Target: isopropylmalate/homocitrate/citramalate synthase from Cyanophyceae, possibly one domain of it: MPEQQKEEFFYPTAHYRGEFTPENLAFNANLQEFAQRVSLLCGLETSGKIPPGEAYNQIKALWHELKESKKNLLDRIDTEDS

Starting binder, an antibody Fv (HC, heavy chain; LC, light chain; each numbered sequentially): VH: DVQLQESGPSLVKPSQTLSLTCSVTGDSIKSMQWSWIRKFPGNRLEYMGYVSYLGSTYYNPSLKSRISITRDTSKNQYYLDLNSVTTEDTATYYCANGGLNYWGQGTLVTVSA VL: DIVLTQSPATLSVTPGNSVSLSCRASQSVDIALHWYQQKSHESPRLLIKFADKLVSGIPSRFSGSGSGTDFTLSINSVETEDFGMYFCQQSNDLPFTFGGGTKLEIK

In silico complex, binder last:
């Protein structure tokens, strides 16, 4: 299951319309991928293909990666600006 | 503050695999998507694909199954492998972030017998 | 794939004059159209993102307009450092695609 998820193509389905900075655009792409993967996990759990605990743990792992992305992209914008 | 640098051979023989490395400094490659783009003689640019912050990949269908993009988060590097090259793969290869606002300097790869 | 057609292929201009470069998409790309400058032996430099958003650090003489299928890059009072290749790029659909370029050269 995780291997199959890594083979699928994920790209943003909506255009970002907030403040245009490189970090905001990069984080937005990551956030949209996170949402798509959570939706897939929800469908797998709903259809009975994975148990609830496994769905929870996989979402927790996805959240951890998003948290690291946010830390690196948004929390580091404290010294440099246009 | 993000800097990208391509490295690898400048000459590859037909039928071999073209392998390039992009070294990223100033940010973790776990932060965003990372892309490969190439520019052919005659100024034609082609988007080759990307690896996401989660390690998922996208490949341009024009490259079929010849392309592989991978990463090593411990080295802060990501890689291009292009199999079974021909002289038509001669191009300058660029690494860039997913938003295509940070680019490497580019590396010319010539495919010649 | 979405085809981006740039015109003219070459544009000769005397420094101080203003120019407009055209990019036409084979189908709507909404506002997901970006402009790059590339000088000889350099990597592309992003100028305009999402049709009309000037990138930080790019001179204000550059501007963009358009949506859907027809887009324009304008350069007010061209300077000698502006000559080189200009490319448009769409990010509405994968694969991302580039236009064939417009060469801006000094007359």
């Amino acid at each position: 299951m995780p291997e199959q998820q890594k083979e699928e193509f994920f790209y943003p389905t909506a255009h970002y319309r907030g403040e245009f900075t490189p970090e905001n655009l990069a984080f937005n792409a990551n956030l949209q991928e996170f949402a798509q993967r959570v939706s897939l996990l929800c469908g797998l759990e709903t259809s009975g293909k994975i148990p609830p605990g496994e769905a929870y743990n996989q979402i927790k792992a996805l959240w951890h990666e998003l948290k690291e992305s946010k830390k690196n992209l948004l929390d580091r914008i404290d010294t440099e600006d246009s | 503050d993000v800097q990208l640098q391509e490295s690898g051979p400048s000459l590859v023989k037909p039928s071999q695999t073209l392998s390039l490395t992009c070294s990223v400094t100033g940010d973790s490659i776990k932060s965003m998507q990372w892309s490969w783009i190439r520019k052919f003689p005659g100024n034609r640019l082609e988007y080759m694909g990307y690896v996401s912050y989660l390690g998922s990949t996208y490949y341009n269908p024009s490259l079929k199954s010849r392309i592989s993009i991978t990463r090593d988060t411990s080295k802060n590097q990501y890689y291009l492998d292009l199999n079974s090259v021909t002289t038509e793969d001669t191009a300058t290869y660029y690494c860039a972030n997913g938003g295509l606002n940070y680019w490497g300097q580019g590396t010319l790869v010539t495919v010649s017998a | 794939d979405i085809v981006l057609t740039q015109s003219p292929a070459t544009l000769s201009v005397t420094p101080g004059n203003s120019v407009s470069l055209s990019c036409r998409a084979s189908q709507s790309v909404d506002i997901a159209l970006h402009w790059y400058q590339q000088k000889s032996h350099e990597s592309p430099r992003l100028l305009i993102k999402f049709a009309d958003k000037l990138v930080s650090g790019i001179p204000s003489r550059f501007s963009g307009s358009g949506s859907g299928t027809d887009f324009t890059l304008s350069i007010n009072s061209v300077e000698t450092e502006d000559f080189g290749m200009y490319f448009c790029q769409q990010s509405n659909d994968l694969p991302f695609t580039f236009g064939g370029g417009t060469k801006l050269e000094i007359k």

The effects described here, like the structures, are computed by a prediction model rather than measured, and real binding may differ.

Introducing HC Leu54 to Val together with HC Tyr102 to Phe is predicted to lower binding to the target relative to the starting design, which remains the best design so far. Leu54, in CDR-H2, packs on target Glu33, Arg37, Leu62 and Glu65, and Tyr102, in CDR-H3, packs on target Pro22. In the mutant neither contact is modelled with confidence. Val is shorter than Leu and may fill the Leu54 site less well, although the two substitutions are not separated.

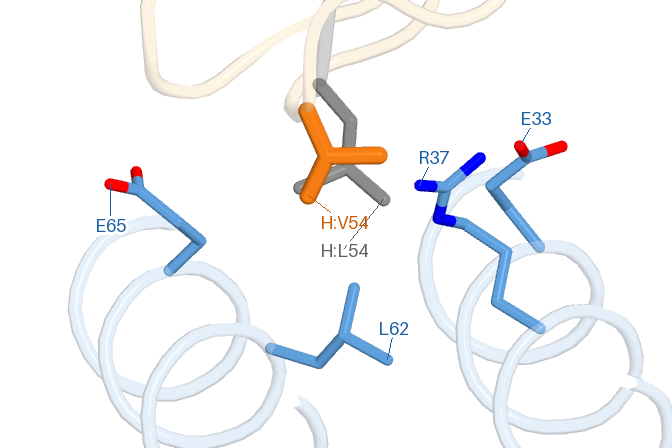
HC Leu54 to Val, with target Glu33, Arg37, Leu62 and Glu65 drawn; the old side chain is gray, the new one orange and the target's residues blue. Dashes in these pictures mark polar contacts in a single prediction; the text counts only contacts that most of the models share.

With HC Leu54 to Ser and LC Asp30 to Arg in place, the target is predicted to be engaged worse than by the best design so far, and both substitutions are dropped. Leu54 makes the CDR-H2 packing already described. Asp30, in CDR-L1, packs on target His15 and forms a salt bridge with target Arg17. The model settles on no reliable placement for either new residue. Arg30 would set positive charge against positive Arg17, a likely contributor, while Ser54 offers little nonpolar surface.

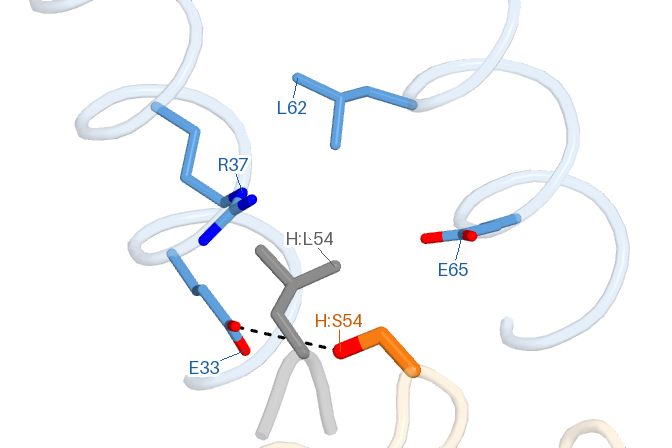
HC Leu54 to Ser, with target Glu33, Arg37, Leu62 and Glu65 drawn.

Record for HC Ser31 to Arg with LC Leu94 to Phe. Predicted outcome: loss of affinity, so the starting design is still the best. Ser31, in CDR-H1, hydrogen-bonds through its backbone to target Asn30 and Ser69 and packs on target Leu73. Leu94, in CDR-L3, packs on target Tyr11. Neither set of contacts can be assigned with confidence in the mutant. Arg is much larger than Ser and charged, which may disturb a close-fitting site; the share of Phe94 in the loss is unknown.

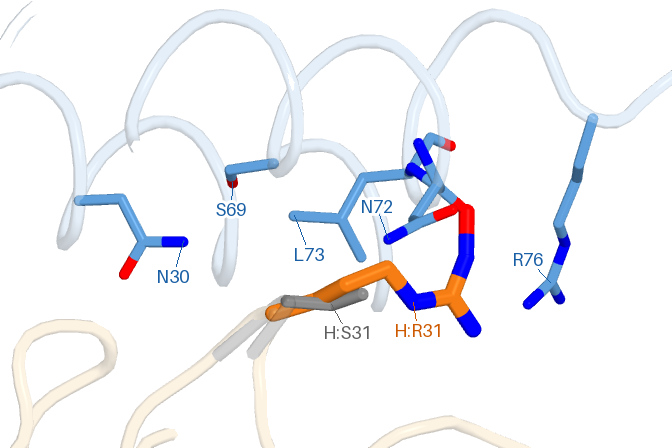
HC Ser31 to Arg, with target Asn30, Ser69, Asn72, Leu73 and Arg76 drawn.

It is binding to the target that is assessed for the mutant with HC Ser31 to Lys, HC Asn101 to Thr and LC Lys53 to Asn; it is predicted to bind less strongly than the best design so far and is not carried forward. Ser31 holds the CDR-H1 contacts given above, Asn101 in CDR-H3 makes only slight contact with target Pro22, and Lys53 in CDR-L2 packs on target Phe20. The mutant's interface is not modelled confidently. Lys31, like Arg31, places a long, charged chain where a small one sits, a plausible source of the loss, but three changes are combined.

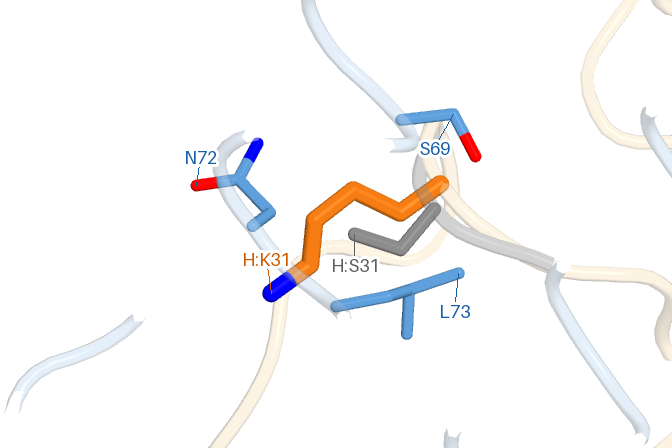
HC Ser31 to Lys, with target Ser69, Asn72 and Leu73 drawn.

HC Tyr58 to Lys, LC Lys53 to Ile and LC Ser56 to Leu in the binder are together expected to lower affinity for the target, and the starting design is retained. Tyr58, in CDR-H2, and Ser56, in CDR-L2, have no lasting contact with the target; only Lys53 does, packing on target Phe20. The new side chains cannot be placed reliably. The contacts do not explain this result, since Ile could also pack against an aromatic ring.

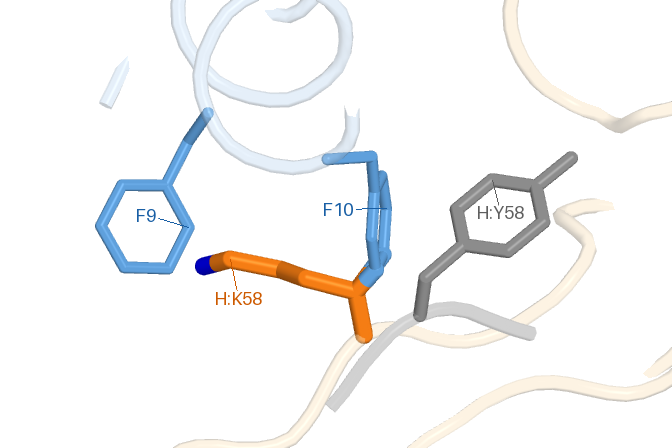
HC Tyr58 to Lys, with target Phe9 and Phe10 drawn.

Introducing HC Leu54 to Thr, HC Asn101 to Asp and LC Asn92 to Glu is predicted to lower binding to the target, and none of the three is kept. Leu54 supplies the CDR-H2 packing on target Glu33, Arg37, Leu62 and Glu65; Asn101 lightly meets target Pro22; Asn92, in CDR-L3, hydrogen-bonds to target His15. None of these contacts is confidently reproduced. Thr54 is smaller and more polar than Leu, which may weaken the packing, but the loss cannot be assigned to one substitution.

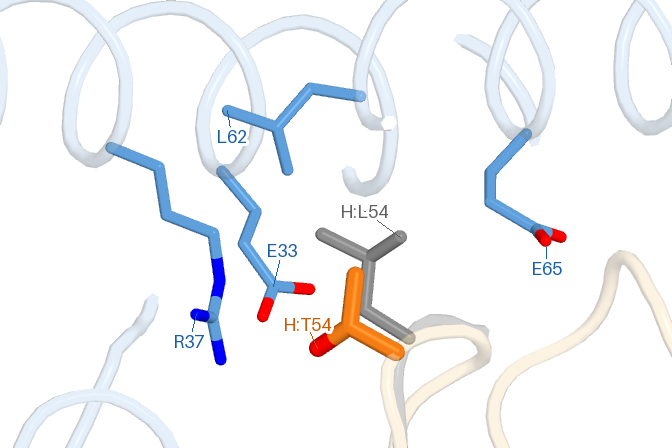
HC Leu54 to Thr, laid onto the earlier design's pose, with target Glu33, Arg37, Leu62 and Glu65 drawn.

With HC Tyr53 to Phe, HC Asn101 to Asp and LC Lys49 to Arg in place, the target is predicted to be engaged better than by the starting design, and this mutant becomes the best design so far. Tyr53, in CDR-H2, packs on target Asn30, Glu33, Glu65, Leu66 and Ser69 and hydrogen-bonds to the backbone of Asn30. Phe53 gives up that bond but keeps all the packing. Asp101 now packs on target Pro22. Arg49, in the LC framework, packs on target Phe20 and Pro22, where Lys49 packed on Leu25. The LC Asp30 salt bridge with target Arg17 is lost. The aromatic ring at position 53 probably matters more than its hydroxyl, though the gain belongs to the three changes jointly.

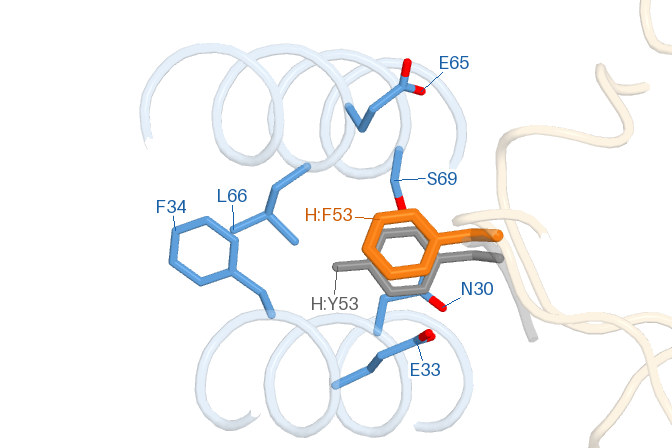
HC Tyr53 to Phe, with target Asn30, Glu33, Phe34, Glu65, Leu66 and Ser69 drawn.

Record for HC Gly26 to Arg with HC Phe53 to Arg. Predicted outcome: a large loss of affinity, and the best design so far is unchanged. Gly26, in CDR-H1, hydrogen-bonds through its backbone to target Arg76, and Phe53 provides the broad packing just described. Neither interaction is recovered with confidence. Arg26 would bring positive charge towards Arg76, a likely source of repulsion, and Phe53's aromatic surface is removed as well; their shares cannot be told apart.

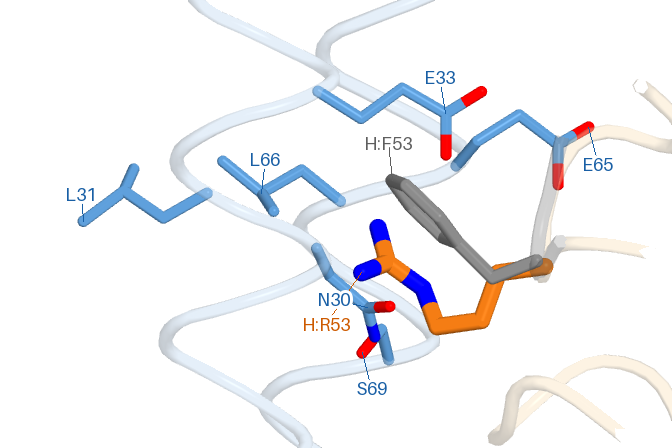
HC Phe53 to Arg, laid onto the earlier design's pose, with target Asn30, Leu31, Glu33, Glu65, Leu66 and Ser69 drawn.

It is binding to the target that is assessed for the mutant with HC Lys30 to Ser, HC Ser31 to Thr and HC Tyr58 to Glu; it is predicted to bind less strongly than the best design so far, and the changes are discarded. Lys30, in CDR-H1, forms a salt bridge with target Glu65, whereas Ser30 has no lasting contact. Thr31 keeps the backbone hydrogen bonds to target Asn30 and Ser69, but its packing moves from Leu73 to Asn72. Position 58 lacks a steady contact before and after. Elsewhere, LC Asp30 regains its salt bridge with target Arg17, and LC Asn92 hydrogen-bonds to target His15. Losing the positive charge opposite Glu65 may outweigh these gains.

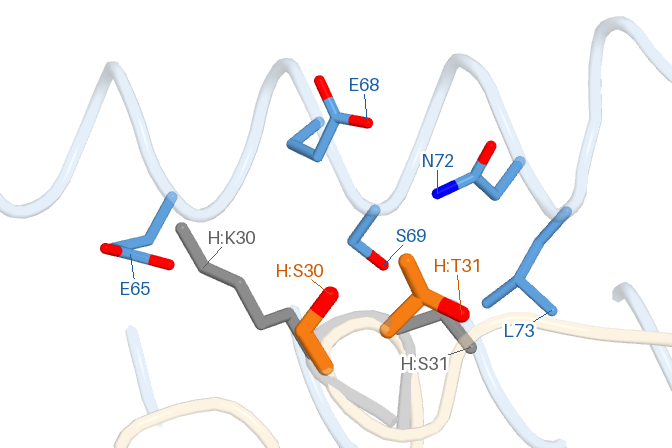
HC Ser31 to Thr and HC Lys30 to Ser, with target Glu65, Glu68, Ser69, Asn72 and Leu73 drawn.

HC Gly26 to Ala and LC Arg49 to Ile in the binder are together expected to lower affinity for the target by a large margin, so both are rejected. Gly26 offers its backbone hydrogen bond to target Arg76, and Arg49 packs on target Phe20 and Pro22. The mutant yields no dependable picture of either contact. Ile49 is shorter than Arg and uncharged, so it may cover this patch less well, but the effect of Ala26 is not isolated.

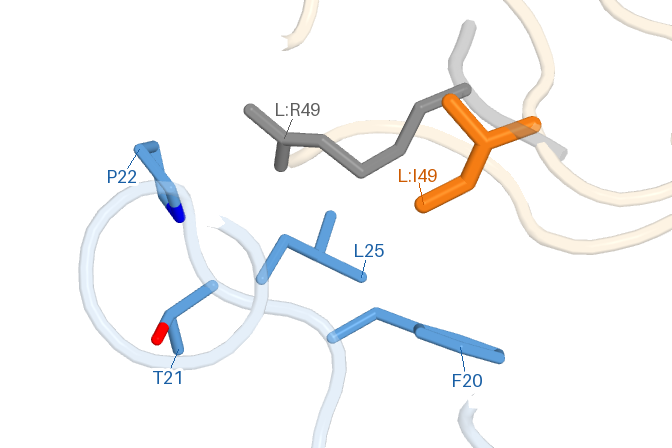
LC Arg49 to Ile, with target Phe20, Thr21, Pro22 and Leu25 drawn.

Introducing LC Asp30 to Asn and LC Ser91 to Asp is predicted to lower binding to the target strongly, and the best design so far stands. Asp30 at this stage makes only light contact with target Ala14 and His15, and Ser91, in CDR-L3, only light contact with target Pro12. The new residues have no trustworthy placement. Such slight contacts do not account for so large a loss.

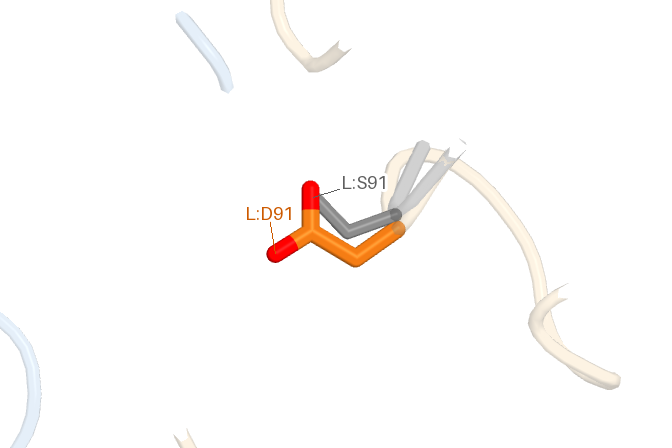
LC Ser91 to Asp, laid onto the earlier design's pose, with no target residue close enough to be drawn.

With LC Arg49 to Lys and LC Leu94 to Asn in place, the target is predicted to be engaged worse than by the best design so far, and neither change is kept. Arg49 packs on target Phe20 and Pro22, and Leu94 packs on target Tyr11. Both contacts become uncertain. Lys49 retains the positive charge, so charge alone does not explain the loss; polar Asn94 probably suits Tyr11 less well than Leu.

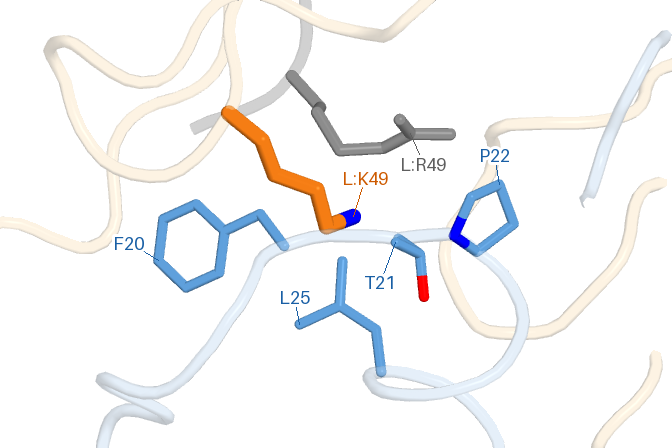
LC Arg49 to Lys, with target Phe20, Thr21, Pro22 and Leu25 drawn.

Record for HC Ser52 to Asn, HC Gly55 to Ser and LC Leu94 to Arg. Predicted outcome: loss of affinity, with no change to the best design so far. Ser52, in CDR-H2, hydrogen-bonds to target Glu33; its neighbour Gly55 has no steady contact; Leu94 packs on target Tyr11. The model is unsure of all three new residues. Replacing nonpolar Leu94 with a charged chain may cost packing, but the CDR-H2 changes could contribute too.

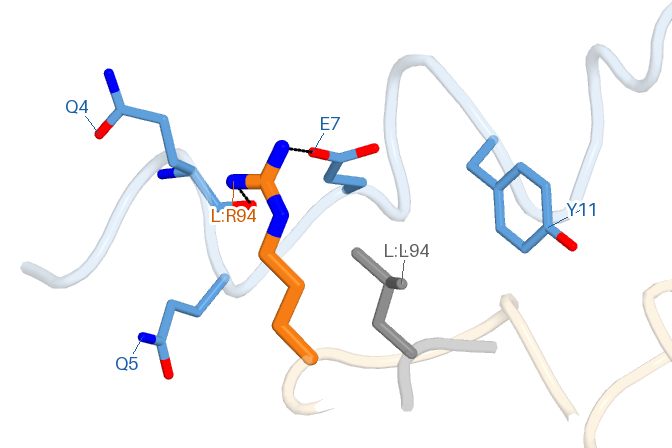
LC Leu94 to Arg, with target Gln4, Gln5, Glu7 and Tyr11 drawn.

It is binding to the target that is assessed for the mutant with LC Asn92 to Ala and LC Asp93 to Tyr, neighbours in CDR-L3; it is predicted to bind more strongly than the best design so far and takes its place. Asn92 has only light contact with target Tyr11, while Ala92 forms a backbone-to-backbone hydrogen bond with it. Asp93 has no steady contact, whereas Tyr93 packs on target Phe9 and Phe10. LC Arg49 also gains a hydrogen bond to the backbone of target Phe20, and HC Gly26 loses its bond to Arg76. An aromatic side chain plausibly suits the paired Phe residues, though the two substitutions are not tested apart.

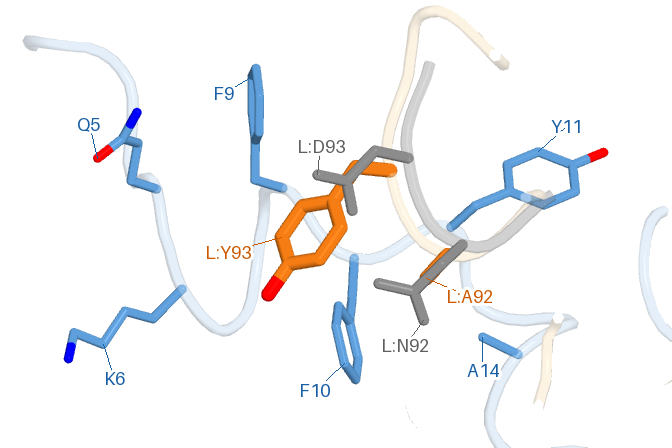
LC Asn92 to Ala and LC Asp93 to Tyr, with target Gln5, Lys6, Phe9, Phe10, Tyr11 and Ala14 drawn.

HC Gly99 to Val and HC Leu100 to Phe in the binder, both in CDR-H3, are together expected to raise affinity for the target, and the pair is carried forward in a new best design. Gly99 has no steady contact, but Val99 packs on target Pro22, Leu25 and Ala26. Position 100 has none before or after. HC Lys30 adds packing and a salt bridge with target Glu68. LC Arg49 now packs on Leu25, giving up its packing on Pro22 and its bond to Phe20, and HC Ser31 loses a hydrogen bond to Asn72. The nonpolar surface of Val99 is the likeliest direct contribution.

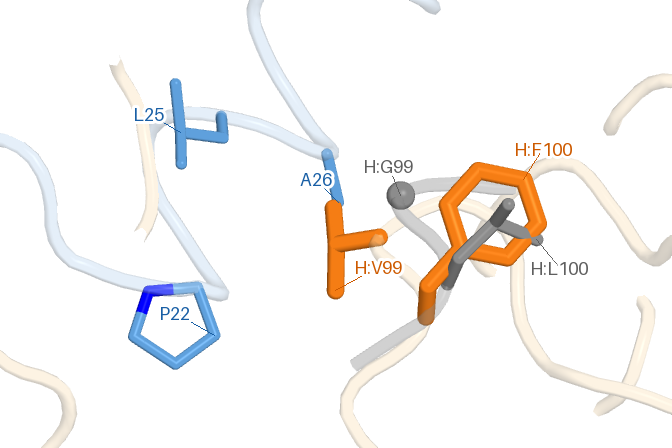
HC Gly99 to Val and HC Leu100 to Phe, with target Pro22, Leu25 and Ala26 drawn.

This mutant is the overall best. It is predicted to bind far more strongly than the starting design, and its interface is modelled with confidence: VH: DVQLQESGPSLVKPSQTLSLTCSVTGDSIKSMQWSWIRKFPGNRLEYMGYVSFLGSTYYNPSLKSRISITRDTSKNQYYLDLNSVTTEDTATYYCANGVFDYWGQGTLVTVSA VL: DIVLTQSPATLSVTPGNSVSLSCRASQSVDIALHWYQQKSHESPRLLIRFADKLVSGIPSRFSGSGSGTDFTLSINSVETEDFGMYFCQQSAYLPFTFGGGTKLEIK

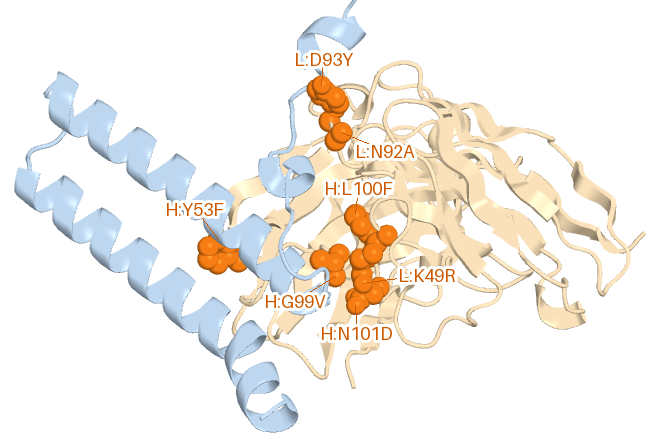
The whole final complex, with the target pale blue, the binder pale orange and the side chains that differ from the start as orange spheres.

Taken together, the predictions favor a binder that joins nonpolar packing to well-placed charge. In HC, position 53 favors an aromatic ring, with Phe in an improved mutant and Arg in a much poorer one. Leu54 is best kept, since Val, Ser and Thr all appear in weaker mutants, though never alone. Ser31 is likewise best left small, as Arg, Lys and even Thr accompany losses. Lys30 suits the acidic pair Glu65 and Glu68, and a nonpolar Val99 suits Pro22, Leu25 and Ala26. Gly26 is also safer unchanged, although its bond to Arg76 is absent from the final design.

In LC, Arg is favored at position 49 over Lys or Ile, and Leu at 94 over Phe, Asn or Arg. Ala92 with Tyr93 suits the Phe9 to Tyr11 stretch, while Asp30 can pair with Arg17 and Lys53 packs on Phe20. What the predictions advise against is positive charge facing Arg17 or Arg76, and trimming or charging the nonpolar contacts. Most of these lessons rest on combined substitutions, so they remain tentative until each change is tested alone.